Mutational analysis of a nanobody designed against a fungal EF-hand protein

The target was an EF-hand domain-containing protein from the fungal family Physalacriaceae, possibly a single domain of a larger protein. The site was largely helical, with hydrophobic and acidic side chains and a short proline-containing loop. The binder was a nanobody (VHH). All complex structures were predicted, and effects on binding were computed from them rather than measured.

Target sequence: MPARLLDEEGDITPEFEAALRVMFAKYASPSSNTLSRAQIQQYFLDTNGVPSPDSEIDEIMEFMDIDEDTGNLTFGGFMQIYQLQTENDEAETWKDLEKHGYNRDLQQN

Starting nanobody sequence: QVQLVESGGGSVQAGGSLRLSCAASGSVSSLMMIGWYRQAPGKQRELVAAIKVGDILEYADFVKGRFTISRDNAKNTVYLQMNSLKPEDTAVYYCKAKLLKKLGGYRIIHYWGQGTQVTVSS

In silico complex, binder last:
Amino acid sequence: MPARLLDEEGDITPEFEAALRVMFAKYASPSSNTLSRAQIQQYFLDTNGVPSPDSEIDEIMEFMDIDEDTGNLTFGGFMQIYQLQTENDEAETWKDLEKHGYNRDLQQN
Amino acid sequence: QVQLVESGGGSVQAGGSLRLSCAASGSVSSLMMIGWYRQAPGKQRELVAAIKVGDILEYADFVKGRFTISRDNAKNTVYLQMNSLKPEDTAVYYCKAKLLKKLGGYRIIHYWGQGTQVTVSS
């Protein structure tokens, strides 16, 4: 059975959070530990093969947790995205994890 | 695949109250946003109130203090309690939801209800 992404309460499991933290850190600025709009677009390009429309990034920045000083996406906001996506379409989240080198046990090869 | 059905609209005199309901076919806690917009004749559709990720509530400036948005996750229903109604509140009220479904591309899907009429007479 694949590793569990969400617990009974719908919250991200520790194993899934750990994977997300590695994925986030790959793109985030070391000094701020946040993702700028350009870094989010690079994440989408690498993960999906195409960038996202600017209007979709605008909605992410409006509704997810951001760092108020920079206007950039926090790790908390990144987790909010994946909690919502996984609740609504877990298969898409597994595709993203596989793209970033994770198997169904949430281990890197 | 979210369907939104509004109810509770009607006619009241100024100063009166109405409670709007929006029944959703999916879980309201998994939505990026769910809330209410309104459109008066000759005007553009405008936000009234919303519940956002993390249970963050947002109200338009014109609503402050008179309307309260809430939800009942067990019933997949969002409510708008409207008190101290004014003739200026006359509009069609629409339920709106935003669903985050797919990373990148068209990952945010917008759903609208058909609307419910609210008429406030002086």
């Amino acid at each position: 059975m694949p590793a569990r992404l969400l617990d009974e309460e719908g919250d991200i499991t520790p194993e899934f959070e750990a994977a997300l933290r590695v994925m986030f850190a790959k793109y985030a600025s070391p000094s701020s530990n946040t993702l700028s709009r350009a870094q989010i677009q690079q994440y989408f390009l690498d993960t999906n093969g195409v960038p996202s429309p600017d209007s979709e990034i605008d909605e992410i920045m409006e509704f997810m947790d951001i760092d108020e000083d920079t206007g950039n996406l926090t790790f908390g906001g990144f987790m909010q995205i994946y909690q919502l996506q996984t609740e609504n379409d877990e298969a898409e989240t597994w595709k993203d994890l596989e793209k970033h080198g994770y198997n169904r046990d949430l281990q890197q090869n | 695949q979210v369907q939104l059905v509004e109810s509770g609209g009607g006619s009241v005199q100024a100063g009166g109250s109405l409670r709007l309901s929006c029944a959703a076919s999916g879980s309201v806690s998994s939505l990026m946003m769910i809330g209410w917009y309104r459109q008066a004749p000759g005007k553009q559709r405008e936000l009234v109130a919303a519940i956002k990720v993390g249970d963050i509530l947002e109200y338009a400036d014109f609503v402050k203090g008179r309307f309260t948005i809430s939800r009942d996750n067990a019933k997949n229903t969002v409510y708008l309690q409207m008190n101290s109604l004014k003739p200026e509140d006359t509009a069609v009220y629409y339920c709106k939801a935003k669903l985050l479904k797919k990373l990148g591309g068209y990952r945010i899907i917008h759903y609208w209800g058909q609307g419910t009429q609210v008429t406030v007479s002086s």

Residues were numbered sequentially along each chain, without an antibody numbering scheme. In the starting model, binder M32 and M33 (CDR1), K52 (CDR2) and K98 (CDR3) gathered around target F63, and K98 also formed a salt bridge with target E59. Other CDR3 residues reached target F44, N48, E56, Q85 and N88. Each candidate was made from, and compared with, the reference, meaning the best design up to that point.

(1) Y106L replaced a CDR3 tyrosine that only grazed target E56. This mutation in the binder was predicted to leave binding about as it was, and it was not kept. Leucine made the same marginal contact, which suggested that the side chain contributed little in this pose.

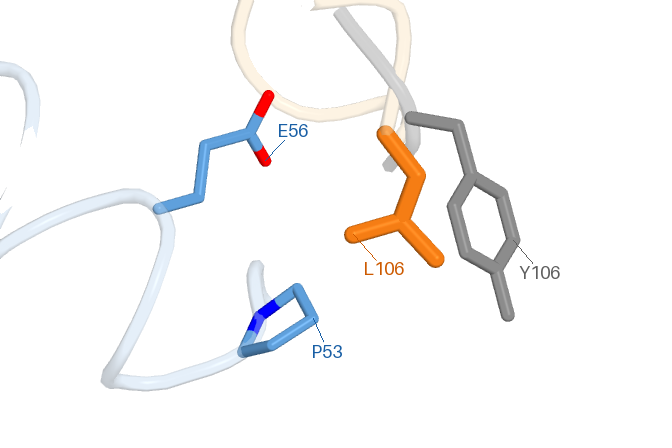
Y106L near target P53 and E56, with the old side chain in gray, the new one in orange and target residues in blue. These views use one predicted model apiece and draw its polar contacts as dashes; the text goes by what most predictions agree on, which may be fewer bonds.

(2) R107N removed a positive charge from CDR3, at a residue with a backbone hydrogen bond to target E56. With R107N applied, predicted binding was maintained, and the reference stood. Asparagine had little contact with E56, while binder V53 gained packing against target M64. The small loss and gain may have offset each other.

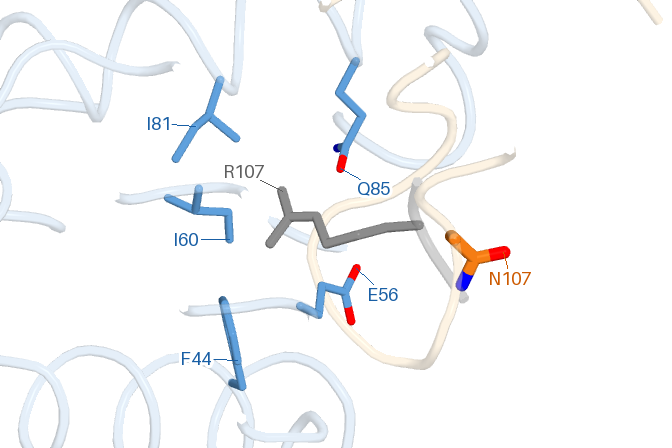
R107N with target F44, E56, I60, I81 and Q85.

(3) L100M changed a CDR3 leucine that lay against target Q85 and made a backbone hydrogen bond to target N88. With L100M, the binder was predicted to bind less tightly, and the candidate was dropped. It could not be placed reliably on the target, so its contacts were unknown. The flexible, unbranched methionine may have fitted less well despite its similar hydrophobicity.

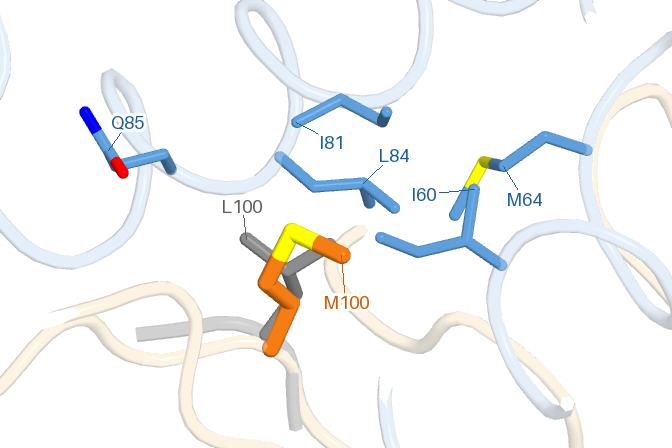
L100M with target I60, M64, I81, L84 and Q85.

(4) L100S put a small polar residue in place of the same leucine, next to target Q85 and N88. For this mutant, computed binding was greatly diminished, and leucine was retained. No dependable pose emerged. Serine could still form a backbone hydrogen bond, so the loss of hydrophobic bulk was the likelier cause.

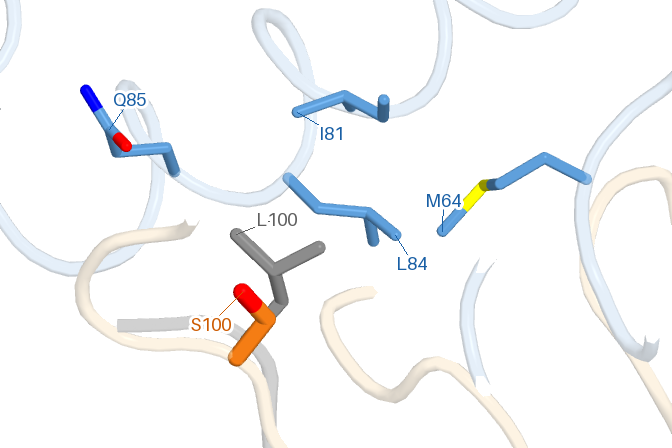
L100S with target M64, I81, L84 and Q85.

(5) L99P altered the preceding CDR3 leucine, which rested on target N88. Predicted affinity for the target worsened sharply, and the mutation was discarded. The binding mode was uncertain. Proline lacks an amide hydrogen and restricts the backbone, and here it may have distorted the segment that carried binder K98 and L100.

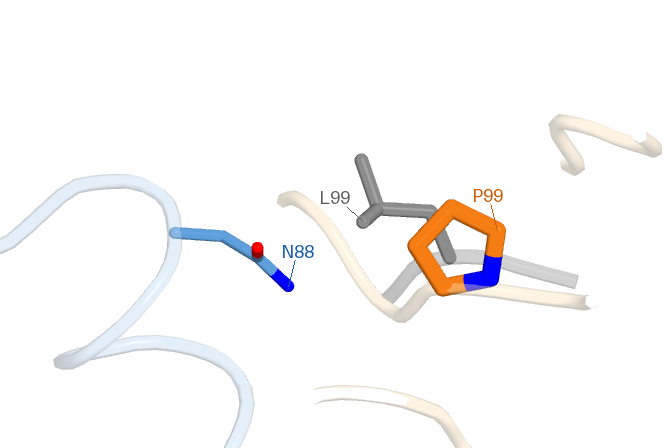
L99P with target N88.

(6) V53I enlarged a CDR2 valine in contact with target Q80. Modelled binding went down, so valine stayed. Isoleucine kept the Q80 contact and also reached target L84, but binder E58 now lay close to target E62. Repulsion between these like charges may have outweighed the added packing.

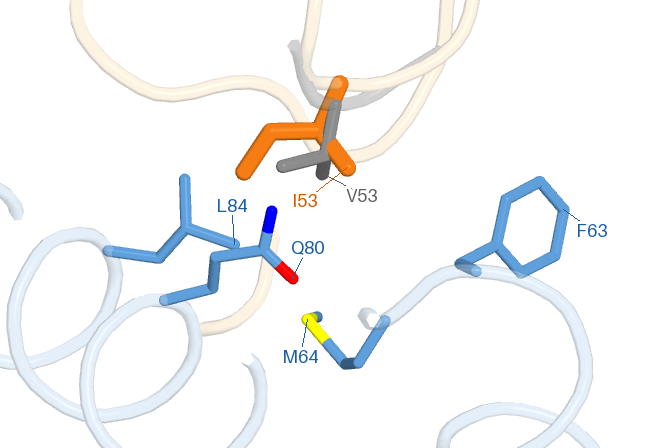
V53I with target F63, M64, Q80 and L84.

(7) L100F+G104K+G105F changed three CDR3 residues. L100 had contacted target Q85 and N88, G104 had skimmed target N48, S52 and E56, and G105 had made a backbone hydrogen bond to E56. The combination was predicted to leave binding roughly unchanged and was not adopted. F100 nestled against target I60, M64, I81 and L84, K104 brushed V50, and F105 lay on P53. Binder Y106 gained contacts with target I60 and Q85, and the packing of binder S30 moved from target E87 to N88. Binder M32 and L99 lost their packing on target E59 and N88, respectively. Gains and losses may have balanced, although the individual effects could not be separated.

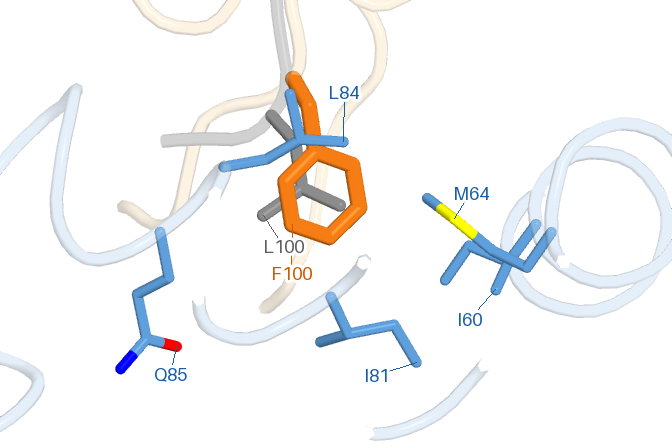
L100F with target I60, M64, I81, L84 and Q85.

(8) L31K introduced a charge at a CDR1 leucine in marginal contact with target L84. With L31K applied, expected binding was reduced, and the reference was unchanged. The complex was too uncertain for contacts to be assigned. Lysine may have been poorly suited to a nonpolar neighbor, or leucine may have helped to shape CDR1.

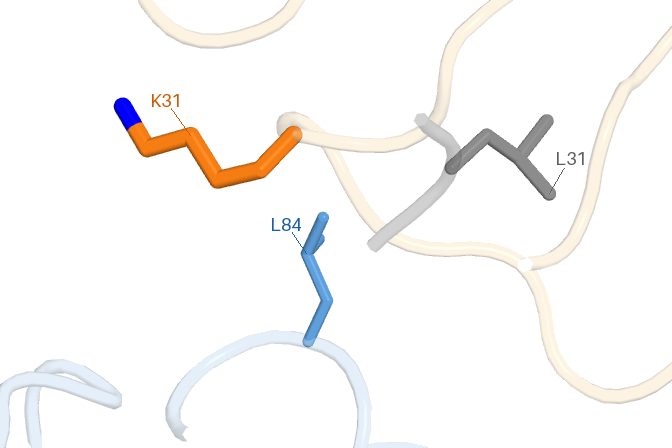
L31K near target L84, with the variant superposed on the earlier design's pose.

(9) G104P replaced the CDR3 glycine that lightly touched target N48, S52 and E56. With G104P, the binder was predicted to bind far more tightly, and this candidate became the reference. Proline itself only grazed target N48 and V50, so direct contact hardly explained the gain. Elsewhere, binder S29 gained a hydrogen bond to target E87, binder L100 shifted from target Q85 to I60, and binder K102 settled against target N48. Packing of binder M32 on target E59 and of binder L99 on target N88 was lost. Proline probably acted through the backbone, favoring a loop conformation that suited the site.

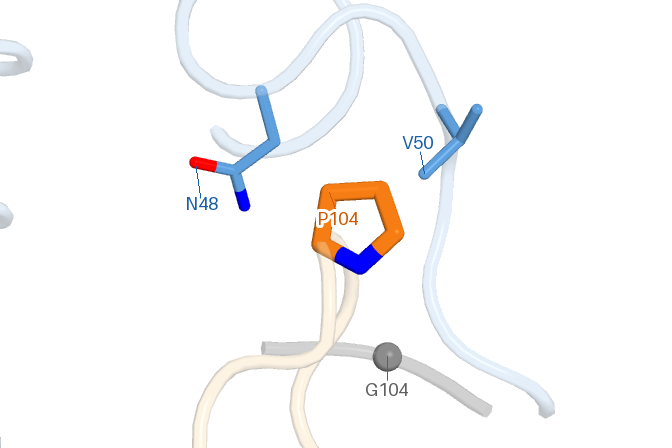
G104P near target N48 and V50, with the previous binder superposed on the new pose.

(10) Y106L was next made in the G104P background. Here the tyrosine lay against target F44, I60, I81 and Q85, with a hydrogen bond to Q85 and a backbone hydrogen bond to S52. For this mutant, predicted binding was diminished, and tyrosine was kept. Leucine retained only the packing on F44 and I60. Binder L100 moved back from target I60 to Q85, binder I108 lost I60, and binder S29 lost its bond to target E87, although binder M32 and K98 gained packing on target E59. A mutation that had been neutral in candidate 1 was thus costly here, presumably because the aromatic ring now occupied a hydrophobic patch.

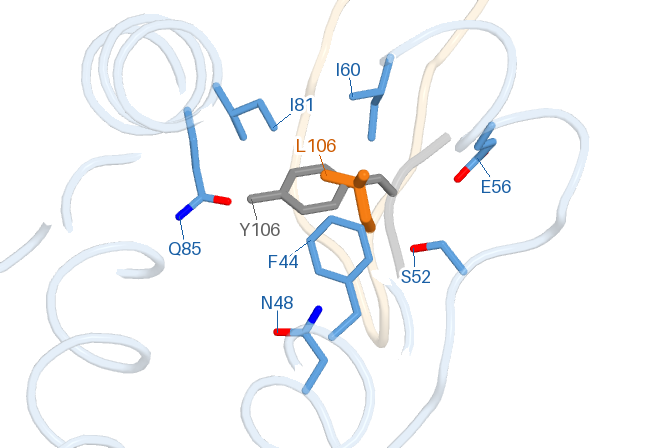
Y106L with target F44, S52, I60, I81, Q85 and neighboring residues.

(11) K52W+I108N+H110R spanned CDR2 and CDR3. K52 had rested on target F63, I108 had packed against target E59 and I60 with a backbone hydrogen bond to E56, and H110 had scarcely reached E59. Computed affinity worsened greatly, and the set was rejected. No reliable pose was obtained. Loss of the nonpolar side chain at 108 was a plausible contributor, as was crowding by tryptophan at 52, but neither was tested alone.

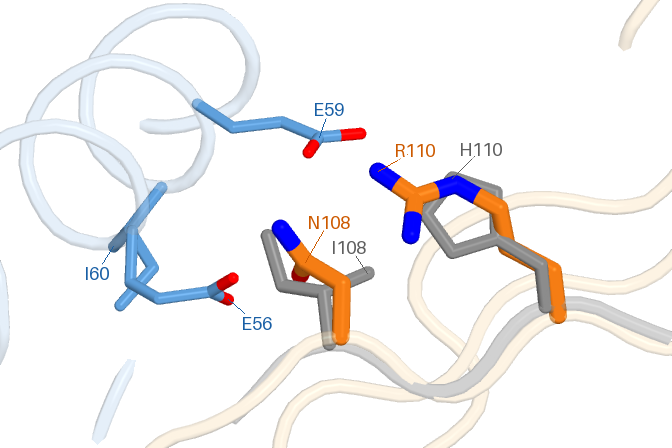
I108N and H110R near target E56, E59 and I60, with the variant superposed on the earlier design's pose.

(12) S29T+L99Q+G105A combined one CDR1 mutation with two in CDR3. S29 had been hydrogen-bonded to target E87, while L99 had only glancing contact with target N88, as had G105 with target V50 and S52. Predicted binding went up, and all three mutations entered the reference. T29 preserved the E87 bond, Q99 formed a hydrogen bond to N88, and A105 sat loosely beside target V50, P51 and S52. Binder L100 also gained a backbone hydrogen bond to N88. Better polar pairing around N88 was a reasonable explanation, although no single mutation could be credited.

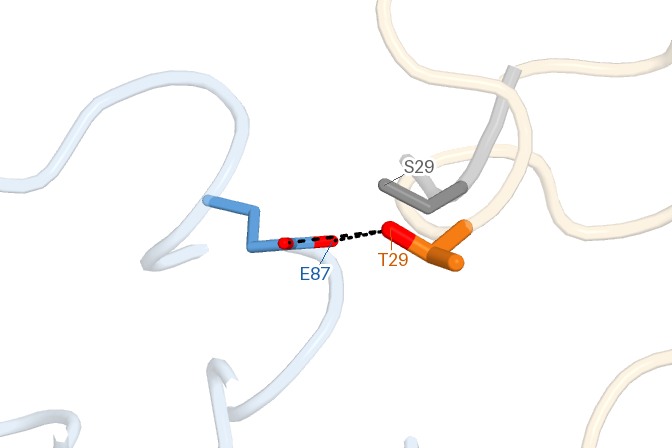
S29T with target E87.

(13) V53M+L100H+P104Y again altered CDR2 and CDR3. V53 had contacted target Q80, L100 had lain on target I60 and I81 with its backbone bond to N88, and P104 had brushed target N48 and V50. These mutations were predicted to weaken binding severely and were not carried forward. The binder's placement was uncertain. Histidine brought polarity to a hydrophobic contact, tyrosine removed the proline constraint, and methionine enlarged a position where isoleucine had been unfavorable. Any of these could have contributed.

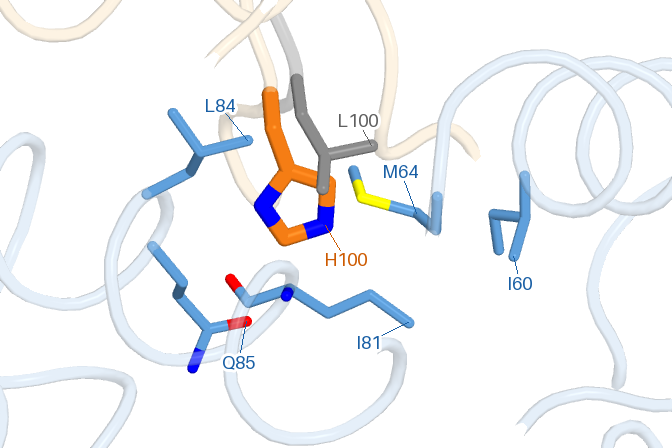
L100H with target I60, M64, I81, L84 and Q85.

(14) K98Y+L100Y+A105H placed three aromatic side chains in CDR3. K98 had paired with target E59 and rested on F63, L100 had engaged target I60, I81 and N88, and A105 had skirted the target loop from V50 to S52. With these applied, modelled binding was much reduced, and the reference stood. Y98 kept the F63 contact but lost the salt bridge. Y100 met target I60, I81, L84 and Q85 without the backbone bond to N88, and H105 lay on target S52 and P53 and bonded to E56. Binder H110 gained a hydrogen bond to target E59, but binder T29 lost its bond to target E87, S30 its backbone bond to N88, and Y106 its packing on I81. The new contacts apparently could not compensate for the lost salt bridge and hydrogen bonds.

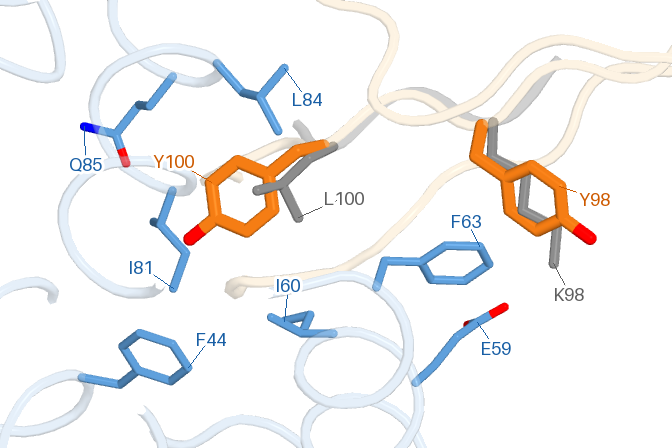
L100Y and K98Y with target F44, E59, I60, F63, I81, L84 and Q85.

(15) Q99G+I108F+H110N was also confined to CDR3. Q99 had been hydrogen-bonded to target N88, I108 had engaged target E56, E59 and I60, and H110 had lain at the edge of E59. With these mutations, the binder was predicted to bind far less tightly, and none was kept. No trustworthy contacts could be assigned. Glycine removed the side chain that had bonded to N88 and may have loosened the loop, while phenylalanine may have been too bulky at 108.

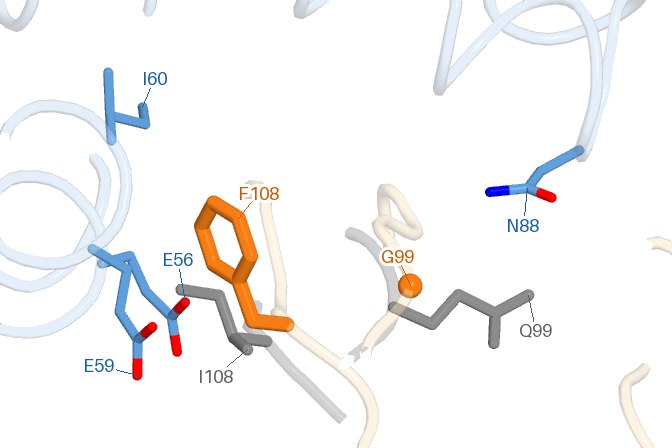
I108F and Q99G with target E56, E59, I60 and N88.

(16) T29I+P104I+Y106K involved CDR1 and CDR3. T29 had bonded to target E87, P104 had grazed target N48 and V50, and Y106 had covered target F44, I60, I81 and Q85 with a backbone bond to S52. For this mutant, computed binding was strongly diminished, and it was set aside. Its pose was unresolved. Placing a charge at the hydrophobic patch was a likely penalty, but its effect could not be separated from loss of the proline and the threonine hydroxyl.

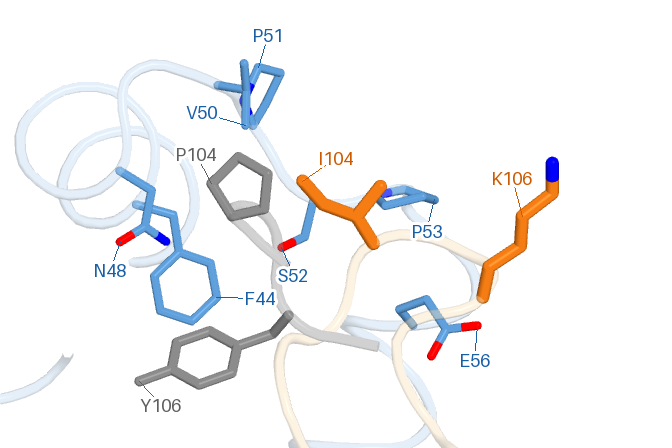
Y106K and P104I near target F44, N48, V50 to P53 and E56, with the variant superposed on the earlier design's pose.

(17) K52I replaced the CDR2 lysine that lay against target F63. Predicted affinity worsened, and lysine was retained. Isoleucine still rested on F63, so the contacts did not explain the decline.

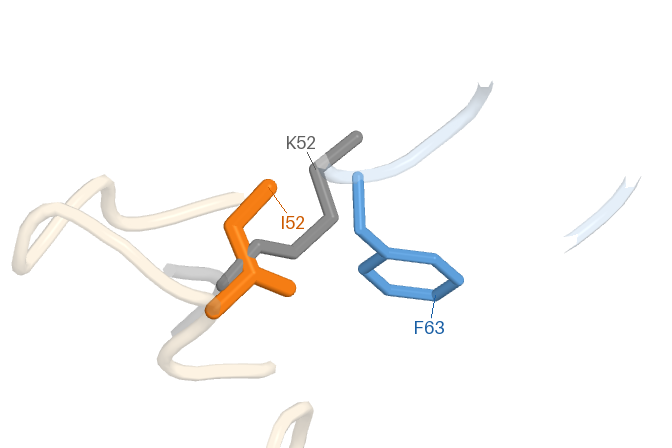
K52I with target F63.

The best design overall was candidate 12, which carried S29T+L99Q+G104P+G105A and was predicted to bind far better than the starting nanobody. Its interface was modelled with confidence.

Final nanobody sequence: QVQLVESGGGSVQAGGSLRLSCAASGSVTSLMMIGWYRQAPGKQRELVAAIKVGDILEYADFVKGRFTISRDNAKNTVYLQMNSLKPEDTAVYYCKAKQLKKLPAYRIIHYWGQGTQVTVSS

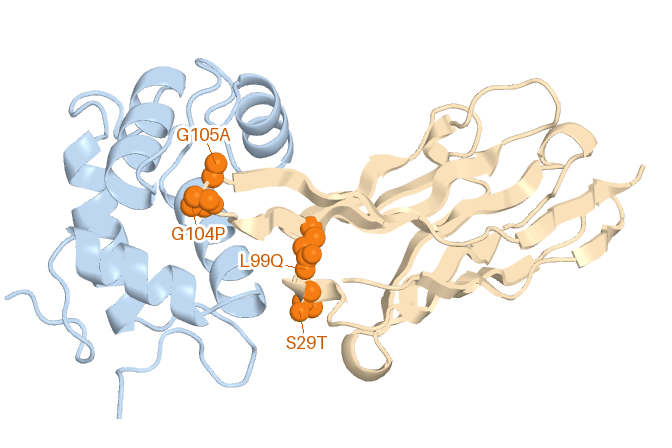
The final complex, with the target in pale blue, the binder in pale orange and side chains that differ from the start as orange spheres.

Overall, the predictions favored a binder that covered the hydrophobic surface at target F44, I60 and I81 with tyrosine at 106 and branched aliphatic residues at 100 and 108. Proline at binder 104 gave the only gain traceable to a single mutation, probably by shaping this loop. Target F63 formed a second center of packing, surrounded by binder M32, M33, K52 and K98. Around these patches, the favored design paired its K98 with target E59 and its K102 with target E92 and D96. It also offered hydrogen bonds to target E87 and N88 through small hydroxyl-bearing residues at 29 and 30, glutamine at 99 and the backbone at 100.

The predictions disfavored proline at binder 99, serine or methionine at 100, lysine at 31, isoleucine at 52 or 53, and leucine at 106 once P104 was present. Combinations that replaced K98, P104 or I108 also fared poorly, although the responsible mutations were not isolated. Phenylalanine at 100 was tolerated in one combination, but extra bulk and packing did not by themselves raise predicted affinity. The models instead favored keeping the hydrophobic contacts and their surrounding polar bonds intact together.